The target is a bacterial PIN domain-containing protein: MKAFFDSSGLAKRYIEEPGSSRVQEILEEATSLGLSAICIPEIVSALCRRKREGSISHQQYQEAKASLLNEAADSFVVNLTQEILLGTIALLEKSILRAMDAIPIACAMEWNADLFVSSDEKQLLAAKKAGLKITQV

The starting design is an 81-residue minibinder: VEERVRELYRRWRQTDDRREKVRLLGEVVALESAVMVAAFRAERAAGGRDPELRRRAARARRGYKRANRLFWHALARLTAN

Backbone model:
């Protein structure tokens, strides 16, 4: 099963919060992991914020970042191609979404994902409307 | 595309500059991603029953996975302070 993760879902692999166990279960069932290229900087941004807030130490930040980059090395990281840009525009015309929420859906469709994983209910409804199987974490 | 990829890998092997390695591998990933997407699209358009298109898609997938692994490992080394 090809699982595509939005950053809001995949971040739970590196930041303990409600849904982290569900994310791990899905990753264990998946044969391939897909991400948008924007997923990596979005998760690093979230890690940086938690470090600034004191929620994680610098050492914890470094470990999480290393884990994230190693995960990306074993994943399909979908780039922002012309086809993705066109698909993103089409999604924005059909659903009320932010551009950063539409891009992962377009990437998942181009990659032909079996499952789209997110914690954002509005994004999930748009992904389902676009024909993707969804699960919320 | 194959000739360009081979040239990029040759240059990648020849440089010791971490930033240059990441740049070269990034170009390889971009090319291999395009090949993989096109191969998957062709296979899907044929209904998934054309053995040659399936083999092309499999080769493209392997080429992409190799390039992607090398790129992210190189990036991790470049950004490890």

The site centres on a helical stretch of the target, including K65, L69, N70, A72, A73 and D74, and the strand that follows it, carrying F76 and V77. Target I40, E110 and N112 also lie at the site. The binder faces this surface with its second and third helices.

All structures and outcomes here are computed, so each change in binding is a prediction rather than a measurement. Each variant is compared with the parent, the best design so far, and its substitutions carry forward only if it comes out ahead.

## Variant 1

Binder R44, on helix 2, hydrogen-bonds to target N112. On helix 3, binder K65 rests against target F76, and binder R69 grazes target A73 and D74. What do R44A, K65F and R69Y do?

The variant comes out behind in the prediction. The aromatic rings find no new partners, and A44 loses the hydrogen bond. Binder N68 gains a bond to the backbone of target A73, but binder V37, R61 and H73 lose contacts. These losses may outweigh the gain, though no single substitution can be blamed.

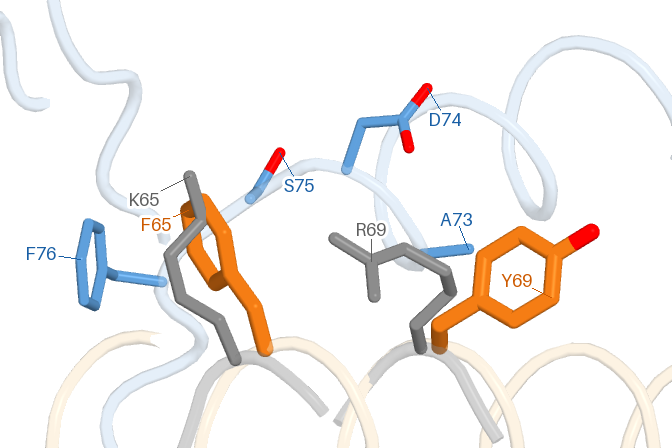
K65F and R69Y beside target A73, D74 and F76, with old side chains gray, new ones orange and target residues blue. In every panel, a dashed line is a polar contact in that particular model; the discussion ignores those that don't recur across predictions.

## Variant 2

Near the end of helix 3, the backbone of binder T79 hydrogen-bonds to target K65. How does T79Y fare?

It underperforms in silico, and the binder cannot be placed reliably. Tyrosine has the same backbone atoms, but its ring may disturb their positioning.

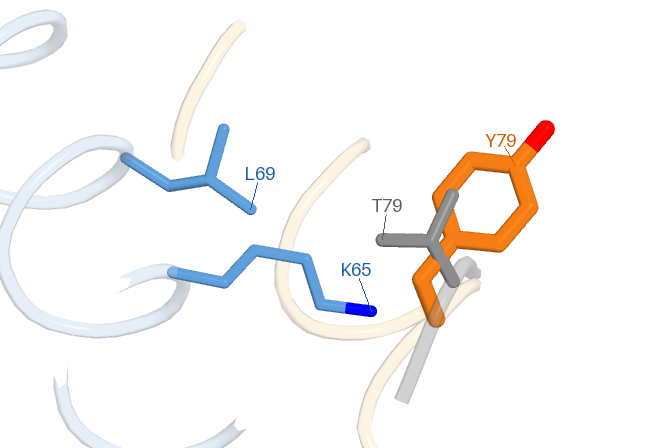
T79Y near target K65 and L69.

## Variant 3

On helix 2, binder R41 forms a salt bridge with target E110, and binder R44 bonds to target N112. On helix 3, binder Y64 lies against target F76 and hydrogen-bonds to the backbone of target V77. What follows from R41L, R44L and Y64I?

The prediction puts this variant far behind, with no dependable binding geometry. None of the new side chains can hydrogen-bond, a plausible cause, but their separate costs are unknown.

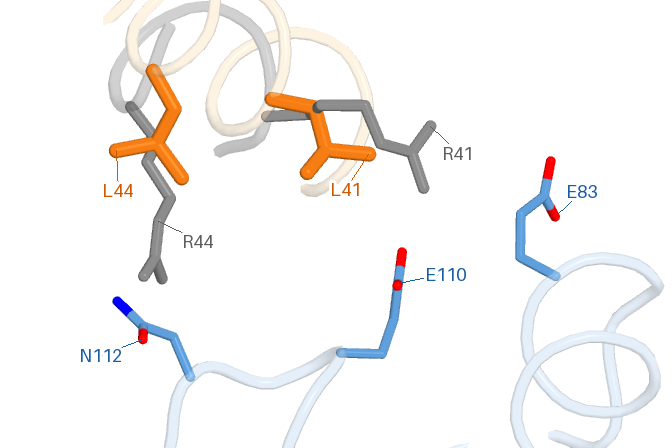
R41L and R44L laid onto the parent's pose, near target E83, E110 and N112.

## Variant 4

Binder A76, on helix 3, touches target L69, while binder T79 makes its backbone bond to target K65. What happens with A76K and T79V?

Together they underperform in silico. K76 reaches a hydrogen bond with target N70, but V79 loses the backbone bond and only brushes target L69. The loss at 79 may outweigh the new bond.

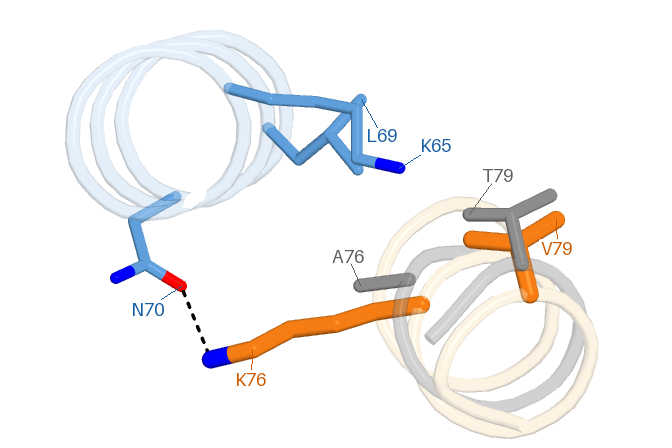
A76K and T79V beside target K65, L69 and N70.

## Variant 5

Binder V37, on helix 2, leans on target E110. Binder N68, on helix 3, hydrogen-bonds to the backbone of target A72 and S75. Where do V37I and N68L leave the design?

It comes out far behind in the prediction, and its placement becomes uncertain. N68L is the likelier cause, since leucine resembles asparagine in size but has no amide to pair with backbone. V37I may also contribute.

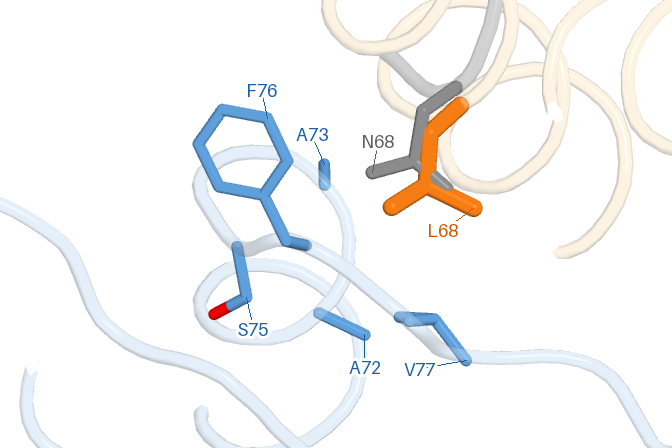
N68L laid onto the parent's pose, near target A72, A73 and S75.

## Variant 6

Binder M36, on helix 2, sits against target F76. What does M36I do alone?

It outperforms the starting design in silico and becomes the parent. I36 still meets target F76, and binder N68 adds a bond to the backbone of target A73. Meanwhile binder R61 and K65 leave target F76, and binder V37 leaves target E110. The shorter, branched side chain may let the helices settle differently.

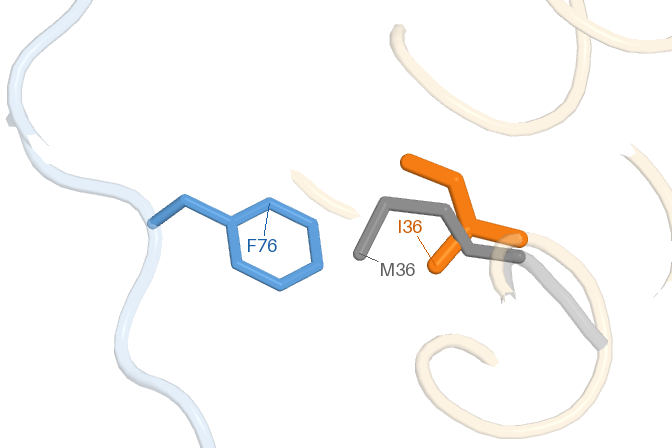
M36I beside target F76.

## Variant 7

Binder V28, on helix 2, has no steady partner. Binder W72, on helix 3, covers target I40, L69, A72, A73 and V77, and binder A76 touches target L69. How do V28A, W72F and A76K compare with the parent?

They come out ahead in the prediction, and all three are kept. F72 covers the same hydrophobic patch with a smaller ring. K76 lies along target A66 and L69 and hydrogen-bonds to target N70, which suits lysine's greasy stem and polar tip. A28 still has no steady contact. Either interface substitution could explain the gain, but neither is isolated.

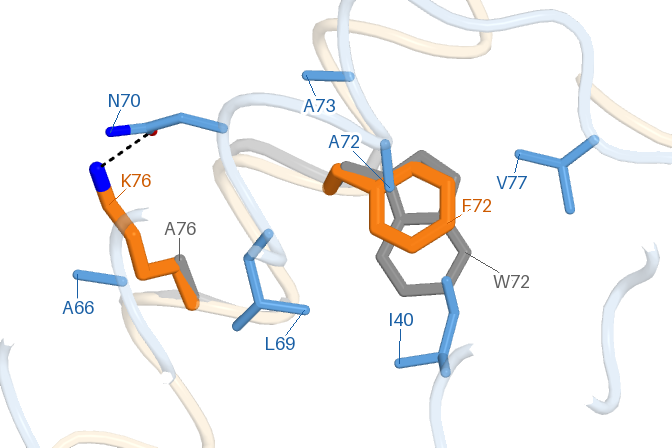
W72F and A76K among target I40, A66, L69, N70, A72, A73 and V77.

## Variant 8

In this parent, binder R41 only grazes target E83 and E110, while binder R69 forms a salt bridge with target D74. What is the effect of R41Q and R69M?

The pair underperforms in silico. Q41 skims target E83, and M69 skims target A73. The salt bridge is gone, as is the bond from binder N68 to target A73, so removing the charge at 69 is a likely cost.

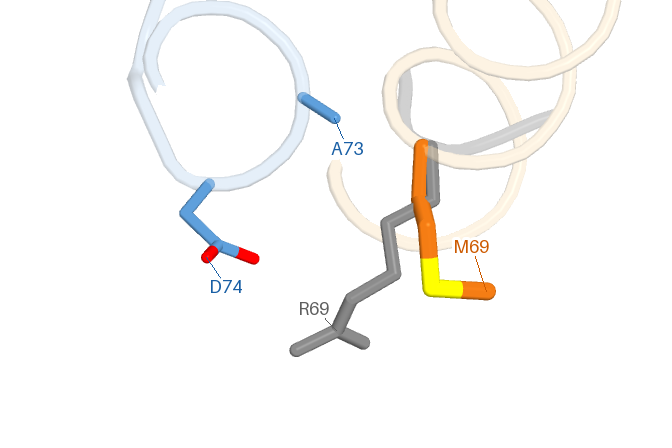
R69M near target A73 and D74.

## Variant 9

Binder N68 bonds to the backbone of target A72, A73 and S75, and binder K76 contacts target A66, L69 and N70. What comes of N68P and K76I?

This variant falls far behind in the prediction, without a trustworthy docked structure. Both substitutions remove hydrogen-bonding groups, and proline probably also distorts helix 3.

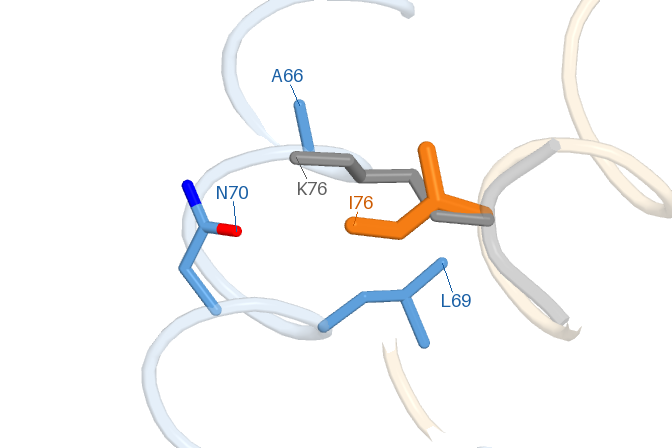
K76I laid onto the parent's pose, beside target A66, L69 and N70.

## Variant 10

Binder I36 rests on target F76, and binder R41 hardly reaches target E83 and E110. How do I36V and R41K fare?

The variant comes out ahead in the prediction and is the new parent. V36 keeps the contact with target F76, while K41 forms a salt bridge with target E110. That pairing may supply the gain, although the smaller residue at 36 could matter too.

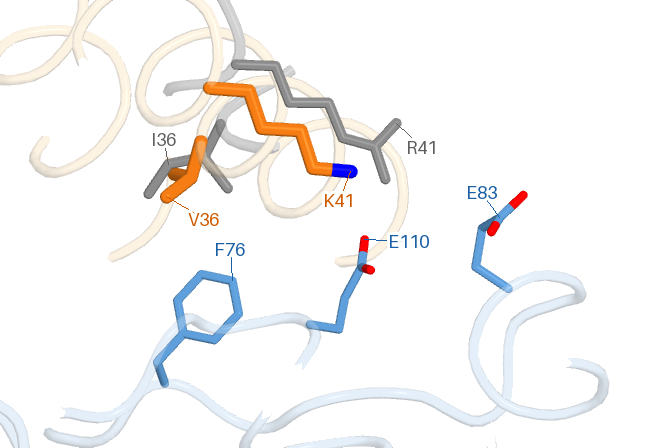
R41K and I36V near target F76, E83 and E110.

## Variant 11

Binder Y64 contacts both target F76 and the backbone of target V77. What does Y64F, which removes only the hydroxyl, change?

It underperforms in silico by a wide margin. The ring still meets target F76, but the hydrogen bond to target V77 disappears, as does a more distant one from the backbone of binder N81 to target Q62. The hydroxyl appears to anchor the binder to the strand in a way packing alone cannot.

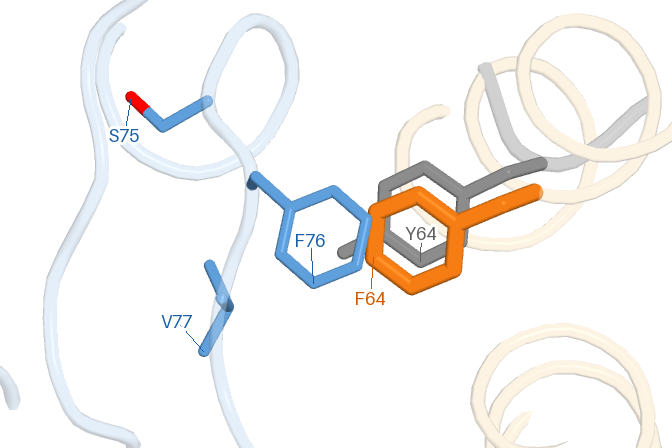
Y64F beside target S75, F76 and V77.

## Variant 12

On helix 2, binder V36 touches target F76 and binder F40 touches target N112. Binder K76 meets target L69 and bonds to target N70. What results from V36M, F40Y and K76A?

In the prediction, the variant comes out behind. M36 contacts target F76, joined by binder R61 and K65, but Y40 has no steady partner. A76 keeps target L69 without the bond to N70, and binder N81 lets go of target Q62. The lost hydrogen bonds plausibly outweigh the added packing.

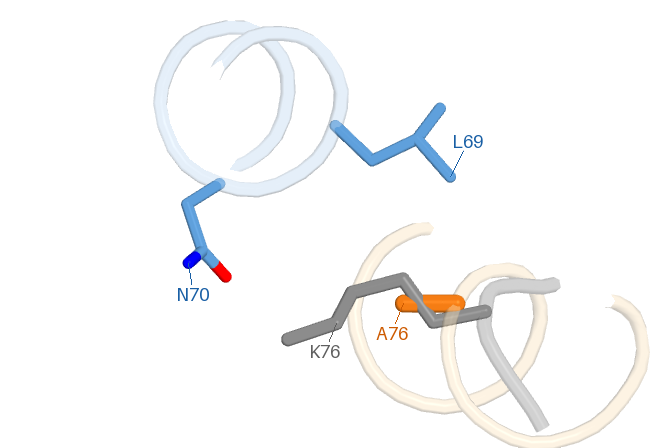
K76A near target L69 and N70.

## Variant 13

Along helix 2, binder V29 has no lasting contact, S33 brushes target F76 and N79, and binder R44 now only brushes target N112. What about V29T, S33L and R44H?

They underperform in silico. L33 gains packing against target V78, and binder F40 against target K2, while T29 and H44 engage no more than their predecessors. The contacts do not explain the result.

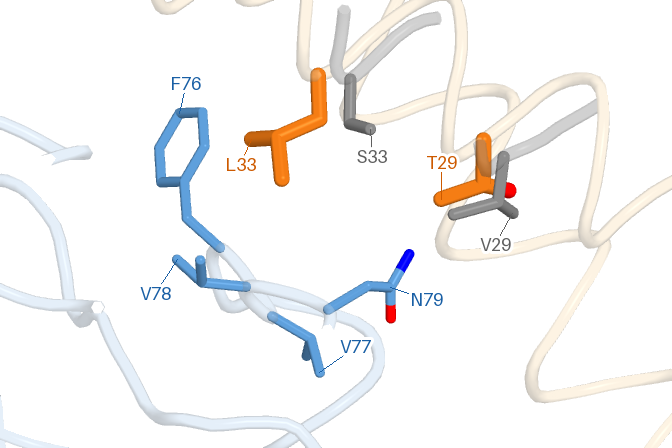
S33L and V29T near target F76, V77, V78 and N79.

## Variant 14

Binder T79 bonds to target K65 through its backbone. How does T79G compare?

Glycine comes out behind in the prediction. It holds no steady contact, and the bond from binder N81 to target Q62 also goes. As with tyrosine and valine, the replacement may shift the end of the helix, here perhaps through added flexibility.

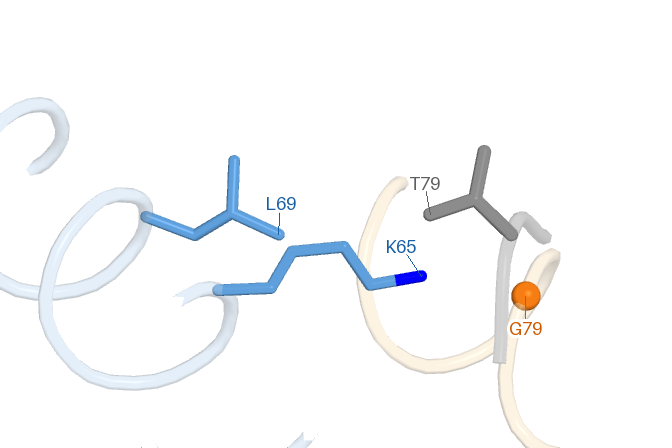
T79G beside target K65 and L69.

## Variant 15

Binder V36, V37 and F40 lie against target F76, E110 and N112, respectively. What do V36M, V37T and F40E do?

They outperform the parent in silico and are carried forward. M36 again gathers around target F76 with binder R61 and K65. However, T37 scarcely reaches target E110, E40 has no steady partner, and binder K41 loses its salt bridge. The extra packing may help, but variant 12 has it too, so contacts alone do not explain the gain.

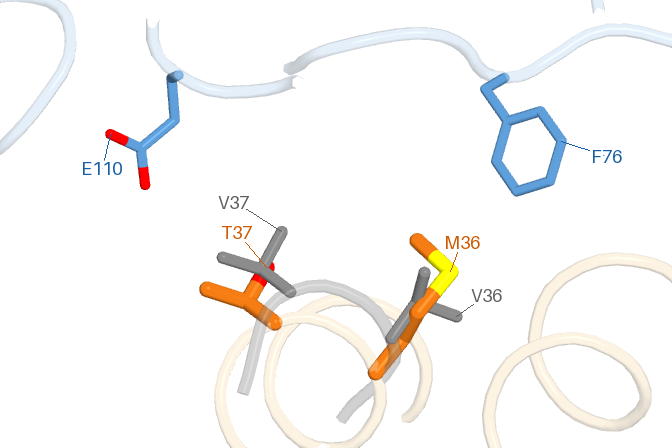
V36M and V37T near target F76 and E110.

## Variant 16

Binder R44 grazes target N112, and binder F72 covers the hydrophobic patch around target L69. Where do R44T and F72P lead?

The variant underperforms heavily in silico, and no reliable complex emerges. Proline probably both uncovers the patch and disrupts helix 3, though R44T is not tested separately.

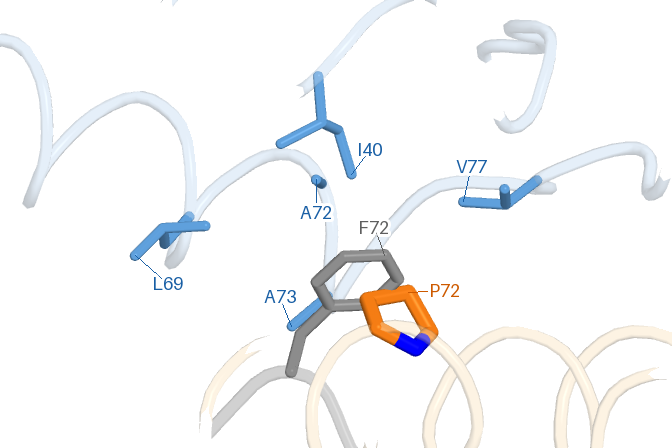
F72P among target I40, L69, A72, A73 and V77.

## Variant 17

Binder R44 lightly touches target N112, binder N68 bonds to the target backbone, and binder R69 pairs with target D74. How do R44S, N68M and R69I fare?

They come out far behind in the prediction, leaving the binder's position unresolved. M68 and I69 cannot make the polar interactions they replace, which is the likely reason and fits the other variants at these positions.

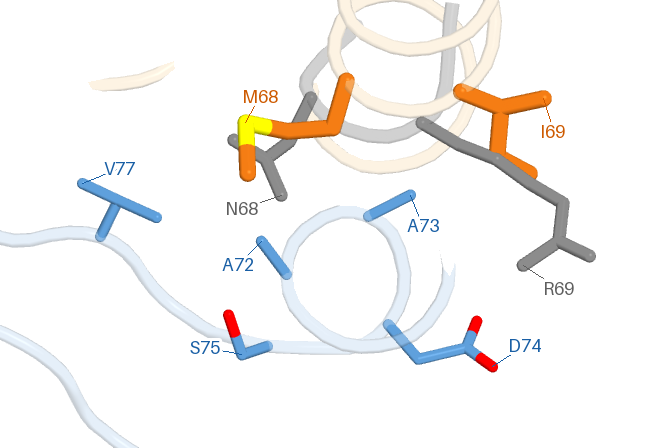
N68M and R69I near target A72, A73, D74 and S75.

## What the predictions favor

The best design is variant 15, which comes out far ahead of the start in the prediction and differs from it by V28A, V37T, F40E, R41K, W72F and A76K: VEERVRELYRRWRQTDDRREKVRLLGEAVALESAVMTAAEKAERAAGGRDPELRRRAARARRGYKRANRLFFHALKRLTAN

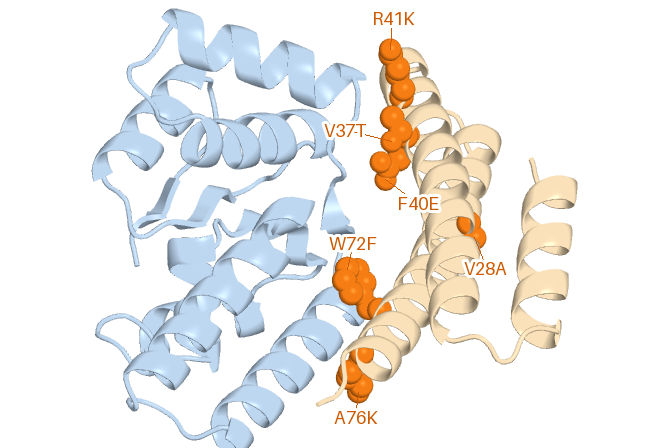
The final complex, with the target pale blue, the binder pale orange and side chains that differ from the start as orange spheres.

Binder helix 3 carries most of the modelled interface. The predictions favor tyrosine at 64, with its ring on target F76 and its hydroxyl on the backbone of target V77, and threonine at 79. Single substitutions support both. Combined substitutions point to asparagine at 68 for the target backbone, arginine at 69 for target D74, an aromatic ring at 72 for the hydrophobic patch, and lysine at 76 for target L69 and N70.

On helix 2, they favor a hydrophobic side chain at 36 against target F76. Isoleucine, valine and methionine each appear in an improved variant, so the choice may depend on neighboring residues. Firm contacts with target E110 and N112 seem dispensable.

The predictions disfavor proline within helix 3, glycine or a bulky ring at 79, and above all nonpolar replacements for the side chains that hydrogen-bond to the target's backbone.